The target is the Toprim domain of recombination protein RecR from Hydrogenovibrio crunogenus.

Target sequence: DQLCIVETPTDVVAIEQSGIYKGQYFVLMGHLSPIDGIGPDELGLPILRDRLAQGEIQELILATNPTVEGEATAHYIQQMAIEFNISVTRLAQGIP

Starting nanobody, numbered sequentially along the chain: EVQLVESGGGVVQPGGSLRLSCAASGFPLSDADNYWYRQAAGIERELIASISIGGKTKYVDSVKGRFTISRDNSENTMYLQMNSLRAEDTGLYYCASILSVRFGGRRIDYPYWGQGTLVTVSS

The predicted pose of the binder on its target:
């Protein structure tokens, strides 16, 4: 199964508009933000880690925003997924 | 607005019991996988009990036989009954849910958690 990680519910709508993605979504409701005091525990990443540990997800698609915070969040999740031998794809907005 | 609110924490003697509650608003707990985590004076939150959408319960070995997770769908509240408490059970207890929602025929998972309730087991 595929799991797509996004920051907000609006991001789900944007991806669904393509009509291509058929997998599941996990909505973070935010991003890592040291300035705002939002670390991995505050963002709830232990829940995601436990979800990945169940072995049902074979591909993780990181679709957080192309911002400093979104890339940091994606990087942390990618490192977390290494422990479970899950294929990770980062969706980049290569828009000038 | 979606909220999970824990209550029932407090100070208790070793061997005592506490019942934690987690009241959910904004979504039905019956549509979610529900969890209790705890965090002692260490770094990582530990998953200790879960109850699935289908009602299947799981526990870590350190609490098995002493703790019971349950869910009351009519009150939209889940509980953690903690018996035979030990000093090692001291910590912040968090409830958490992964809400599964359908939108346009798609399954979407939303994680939610509370702010925690403190349990102190001391003489």
């Amino acid at each position: 199964d595929q799991l797509c990680i996004v920051e907000t519910p609006t991001d789900v709508v944007a991806i669904e508009q393509s009509g291509i993605y058929k997998g599941q979504y996990f909505v973070l409701m935010g991003h890592l933000s040291p300035i705002d005091g939002i670390g991995p525990d505050e963002l709830g990443l232990p829940i995601l880690r436990d979800r990945l540990a169940q072995g049902e997800i074979q591909e993780l698609i990181l679709a957080t925003n192309p911002t400093v915070e979104g890339e940091a969040t994606a990087h942390y999740i990618q490192q977390m997924a290494i422990e479970f031998n899950i294929s990770v794809t980062r969706l980049a907005q290569g828009i000038p | 607005e979606v909220q999970l609110v824990e209550s029932g924490g407090g100070v208790v003697q070793p061997g005592g019991s506490l019942r934690l509650s987690c009241a959910a608003s904004g979504f039905p707990l019956s549509d979610a996988d529900n969890y209790w985590y705890r965090q002692a004076a260490g770094i990582e939150r530990e998953l200790i009990a879960s109850i699935s959408i289908g009602g299947k319960t799981k526990y870590v070995d350190s609490v098995k036989g002493r703790f019971t997770i349950s869910r009351d769908n009519s009150e939209n509240t889940m509980y953690l009954q903690m018996n035979s408490l030990r000093a090692e059970d001291t910590g912040l207890y968090y409830c958490a849910s992964i809400l599964s929602v359908r939108f346009g025929g798609r399954r979407i998972d939303y994680p939610y958690w509370g702010q925690g309730t403190l349990v102190t087991v001391s003489s």

All structures and binding effects here were predicted by computer, and none was measured in an experiment.

## Trial 1: R106G

In the binder's CDR3 loop, R106 formed a salt bridge with target E16, lay against K22 and hydrogen-bonded to the backbone of Y21. R106G removed that side chain.

The variant ranked far lower than the starting design and had no reliable bound pose. Glycine's flexibility may have unsettled the loop, on top of any lost contacts.

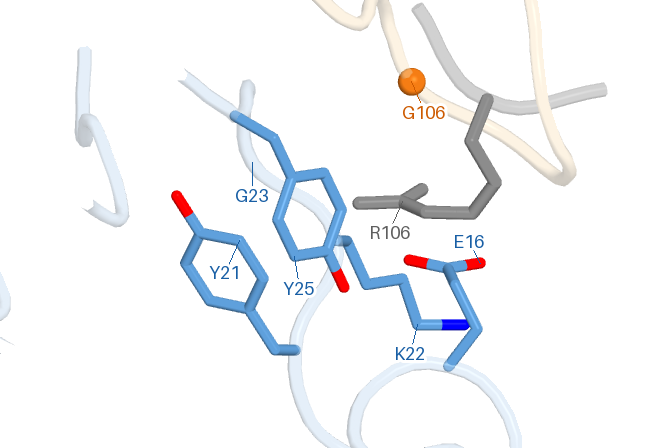
R106G near target E16, Y21, K22, G23 and Y25, with the old side chain gray, the new one orange and target residues blue. Here and below, any dashes link polar atoms that lie close in one sampled model; some don't hold up in repeat predictions, and the text doesn't count them.

## Trial 2: P111S

Further along CDR3, P111S put a small polar residue in place of a proline that touched the target's hydrophobic F26, V27 and I47.

This mutation was expected to hurt. Serine's contacts were too uncertain to read, but it plausibly offered less nonpolar surface and less backbone restraint.

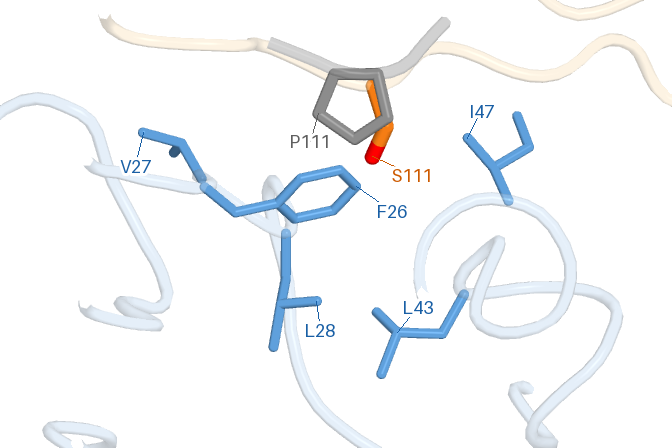
P111S beside target F26, V27, L28, L43 and I47.

## Trial 3: Y110I

The binder's neighboring Y110 rested on target V27 and M29. Y110I traded its aromatic ring for a branched hydrocarbon.

The ranking was essentially unchanged, and the mutation was not kept. Isoleucine reached the same partners, while binder R45 gained a hydrogen bond to the backbone of target D41. Nonpolar contact seemed sufficient here.

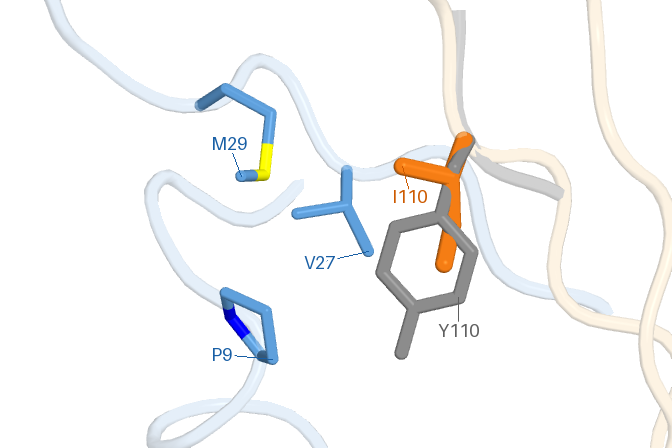
Y110I with target P9, V27 and M29.

## Trial 4: R106W

R106W placed a bulky aromatic group where arginine had met target E16, Y21 and K22.

It ranked far below the current lead, with no dependable picture of the complex. A rigid ring may have been hard to accommodate beside these charged target residues.

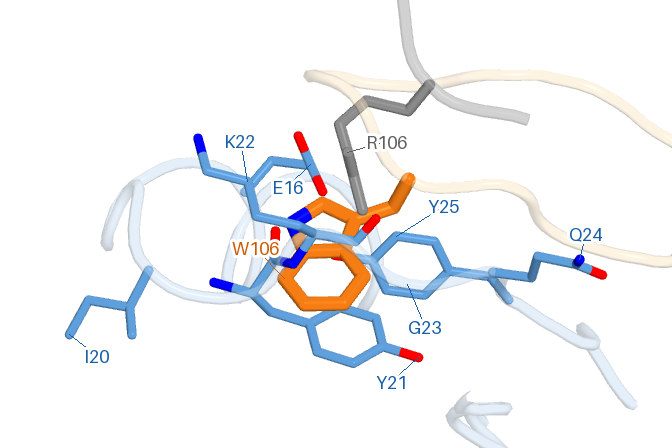
R106W laid onto the earlier design's pose, with target E16, I20, Y21, K22, G23, Q24 and Y25.

## Trial 5: P111A

P111A left only a methyl group where the proline ring had touched target F26, V27 and I47.

Alanine ranked lower, and its placement was uncertain. Since a nonpolar replacement also fell short, losing the ring looked like a better explanation for trial 2 than serine's polarity alone.

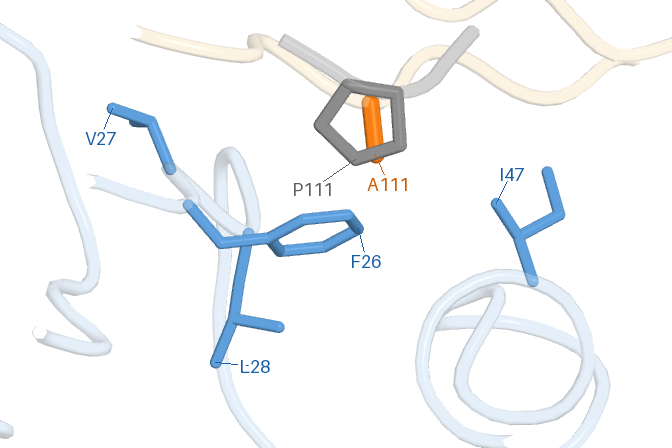
P111A near target F26, V27, L28 and I47.

## Trial 6: I108Y

The CDR3 residue I108 sat against V12, on a target helix, and Y25, on a target strand. I108Y introduced a larger side chain with a polar tip.

The change was expected to hurt badly. No trustworthy pose emerged, though tyrosine may have been too large for the space.

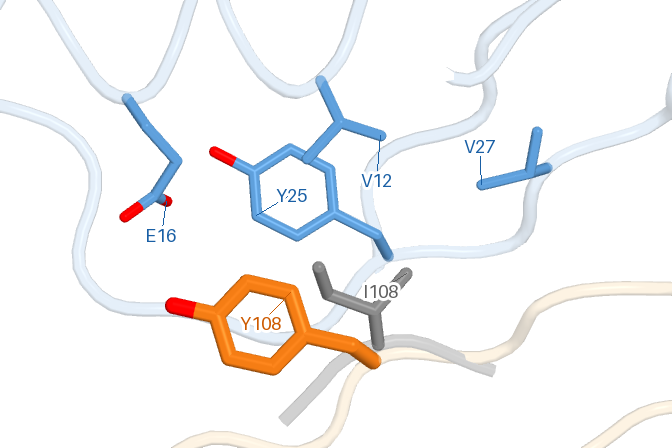
I108Y among target V12, E16, Y25 and V27.

## Trial 7: I98W

Near the start of CDR3, I98 touched I47 on a target helix. I98W kept the position hydrophobic while greatly enlarging it.

Tryptophan ranked lower. Crowding was a possible cause, but the binder could not be placed well enough to tell.

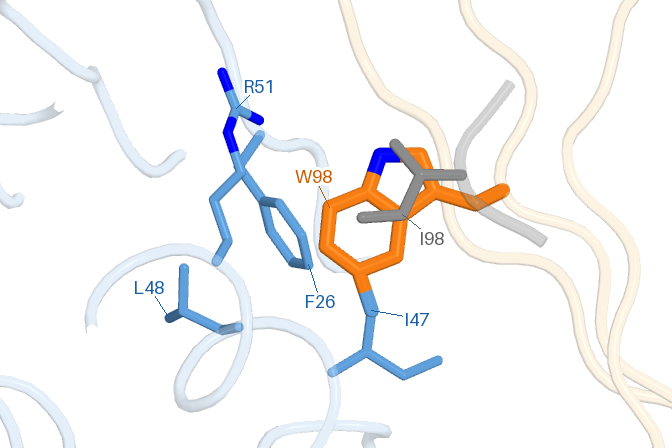
I98W with target F26, I47, L48 and R51.

## Trial 8: R106Q

R106Q replaced the arginine that paired with target E16 by a shorter, neutral side chain still capable of hydrogen bonding.

The variant ranked lower, leaving the starting design as the current lead. Its contacts were unresolved. The penalty was milder than with glycine or tryptophan, perhaps because glutamine disturbed the loop less.

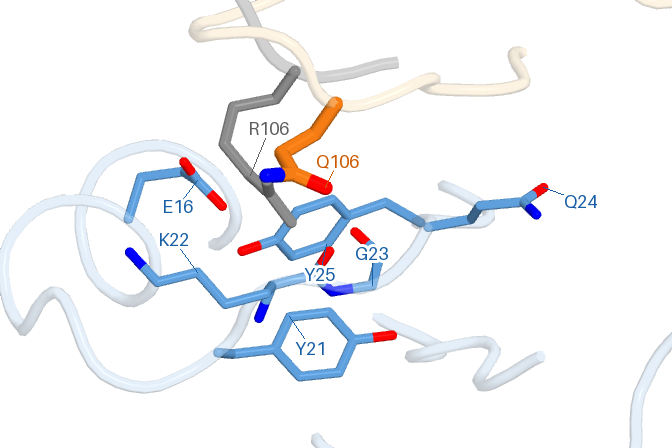
R106Q beside target E16, Y21, K22, G23, Q24 and Y25.

## Trial 9: D109L

In CDR3, D109 made backbone-to-backbone hydrogen bonds with target Y25 and V27, and its side chain formed a salt bridge with target R51. D109L exchanged the charge for a hydrophobic group of similar shape.

This design ranked higher and became the current lead. The backbone bonds survived, leucine settled against target F26, and the binder's framework L47 gained contact with target D50. Covering the aromatic ring was apparently worth more than the salt bridge, whose benefit can be offset by the cost of stripping water from charges.

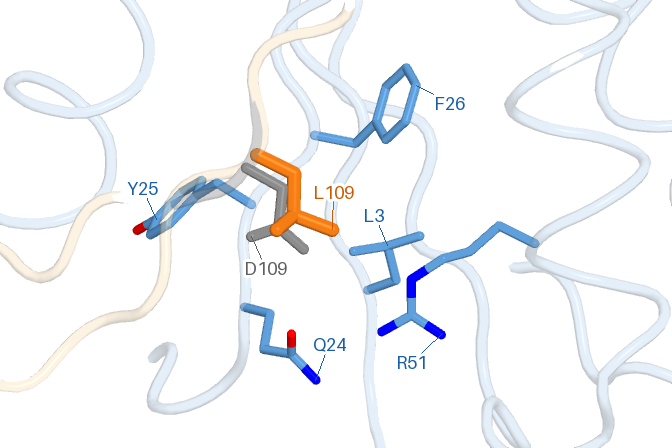
D109L with target L3, Q24, Y25, F26 and R51.

## Trial 10: I98L

With D109L in place, I98L shifted the branch point of the side chain touching target I47, without changing its size.

The mutation was expected to help and was carried forward. Leucine reached target F26 as well as I47, and binder R45 gained a salt bridge with target D41. Branching farther from the backbone probably let it span the target's strand and helix without tryptophan's bulk.

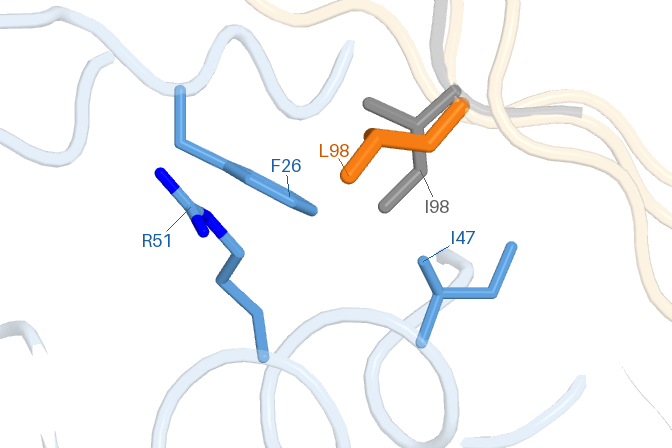
I98L near target F26, I47 and R51.

## Trial 11: G104R

G104R added a long, positive side chain at a CDR3 position that had no consistent contact with the target.

It ranked about level with the current lead and was set aside. Arginine found no lasting partner either. Binder R45 lost its salt bridge to target D41, and binder Y110 lost touch with target M29, suggesting that neither interaction was decisive.

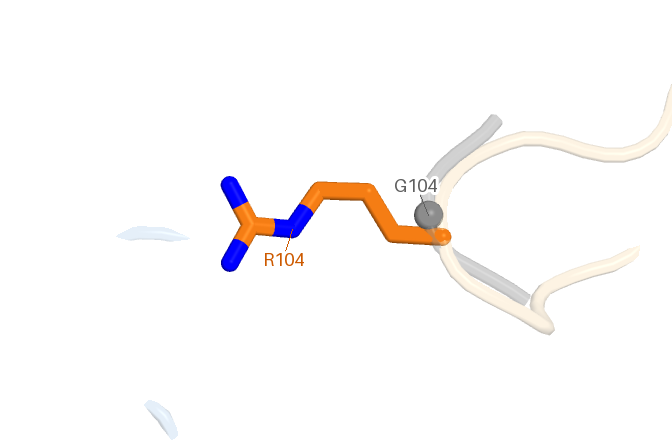
G104R, with no target residue close enough to draw.

## Trial 12: R106A

In the current lead, R106 paired with target E16 and touched Y25, but also lay against the target's similarly charged K22. R106A trimmed it to a methyl group.

The ranking hardly moved, and arginine stayed. Alanine kept only the contact with target Y25, so the salt bridge appeared dispensable here. Relief from repulsion may have balanced its loss, or the two new leucines may have made the position more forgiving than in the starting design.

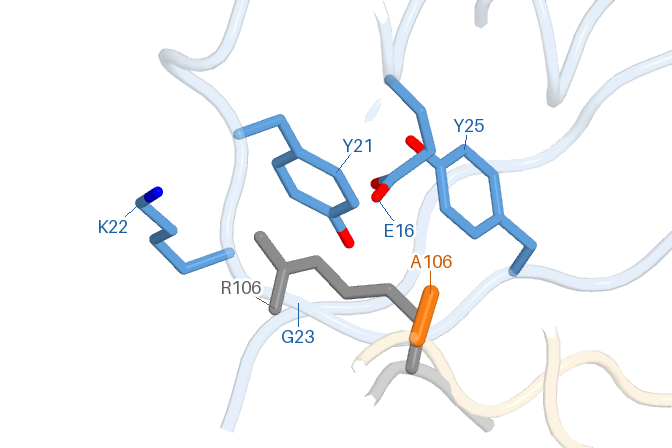
R106A beside target E16, Y21, K22, G23 and Y25.

## Trial 13: L109V

L109V shortened the side chain lying on target F26, at the position whose backbone bonded to target Y25 and V27.

Valine ranked far lower. It retained all of those interactions, so the contacts did not explain the drop. One possibility was that it covered the ring less snugly than leucine.

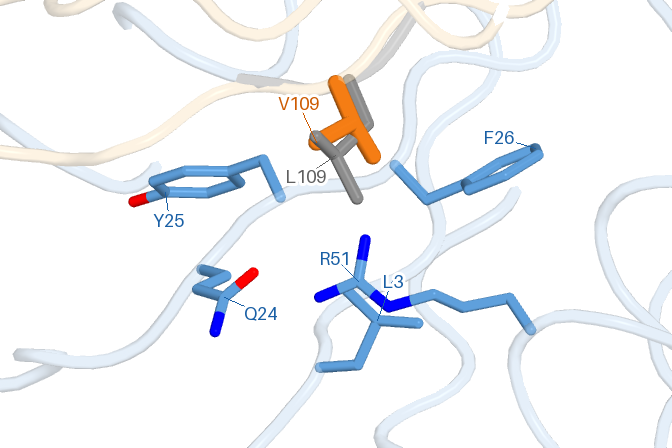
L109V with target L3, Q24, Y25, F26 and R51.

## Trial 14: P111A

P111A was tried again, now in the design carrying both leucines, where the proline leaned on target F26.

As before, it was expected to hurt. Alanine touched target I47 instead of F26, consistent with proline's ring supplying useful packing or holding the loop in shape in both designs.

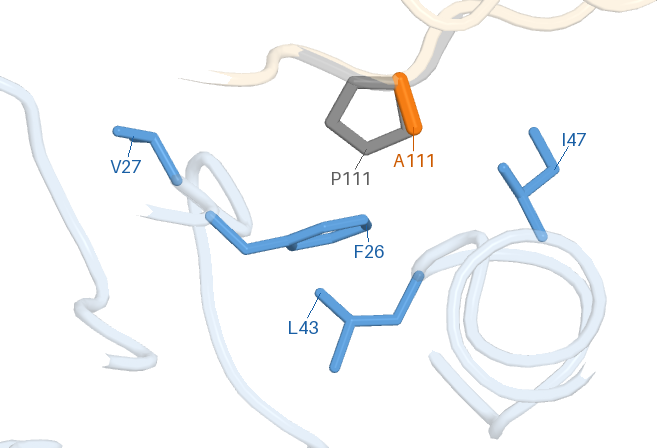
P111A near target F26, V27, L43 and I47.

## Trial 15: A96F

At the base of CDR3, the small A96 touched target I47. A96F added a phenyl ring there.

The result ranked far below the current lead. Phenylalanine still met target I47, and binder L109 and Y110 gained contacts with target R51 and P9, respectively. However, the framework lost three pairings: binder Y37 with target P46, binder L47 with target D50, and the salt bridge from binder R45 to target D41. The ring may have levered the framework away from the helix.

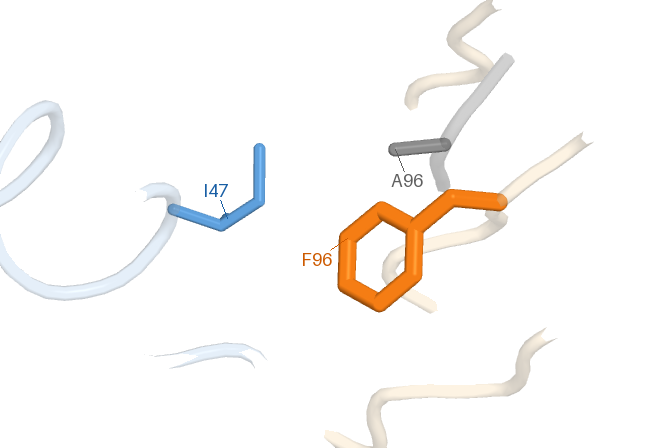
A96F beside target I47.

## Trial 16: L98V

L98V shortened the binder leucine that spanned target F26 and I47.

This variant ranked lower, so leucine remained. Valine kept target I47 but no longer reached F26. Binder R45 lost its salt bridge, while binder A96 and W113 lost contact with target I47 and P46, respectively. Like isoleucine, valine branches close to the backbone and seemed to lack the necessary reach.

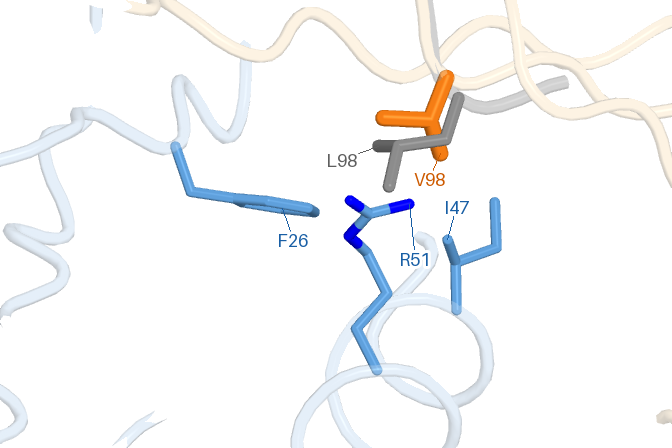
L98V with target F26, I47 and R51.

## What this target wants from a binder

The best design overall carried D109L/I98L. It ranked far higher than the start, and its interface was predicted with moderate confidence.

Final sequence: EVQLVESGGGVVQPGGSLRLSCAASGFPLSDADNYWYRQAAGIERELIASISIGGKTKYVDSVKGRFTISRDNSENTMYLQMNSLRAEDTGLYYCASLLSVRFGGRRILYPYWGQGTLVTVSS

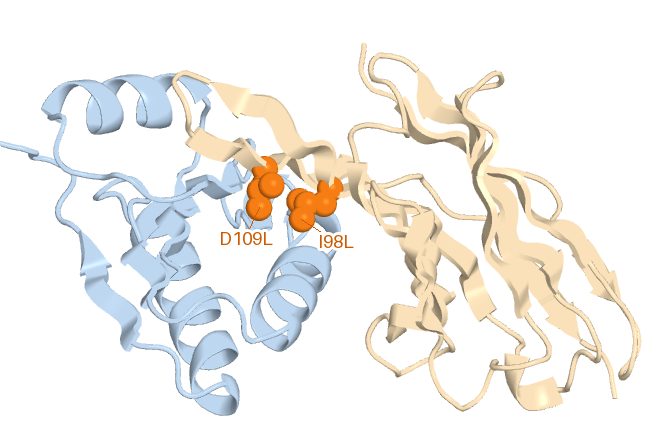
The whole final complex, with the target pale blue, the binder pale orange and the D109L/I98L side chains as orange spheres.

The predictions favor a CDR3 that pairs its backbone with the target strand at Y25 and V27 while covering target F26 and I47 with closely fitting hydrophobic groups. On the binder, that means leucine at 98 and 109, proline at 111, a small residue at 96 and a compact nonpolar one at 108. Framework Y37, R45, L47 and W113 complete the modelled interface along the target's D41 to D50 stretch, although none was varied.

Binder position 110 accepted tyrosine or isoleucine, and 104 accepted arginine. At 106, arginine is the best-supported choice, with alanine comparable once both leucines were present; glycine, tryptophan and glutamine were disfavored in the starting design. Above all, the predictions argue against large aromatics at 96, 98 and 108, against shortening either leucine to valine, and against giving up the proline.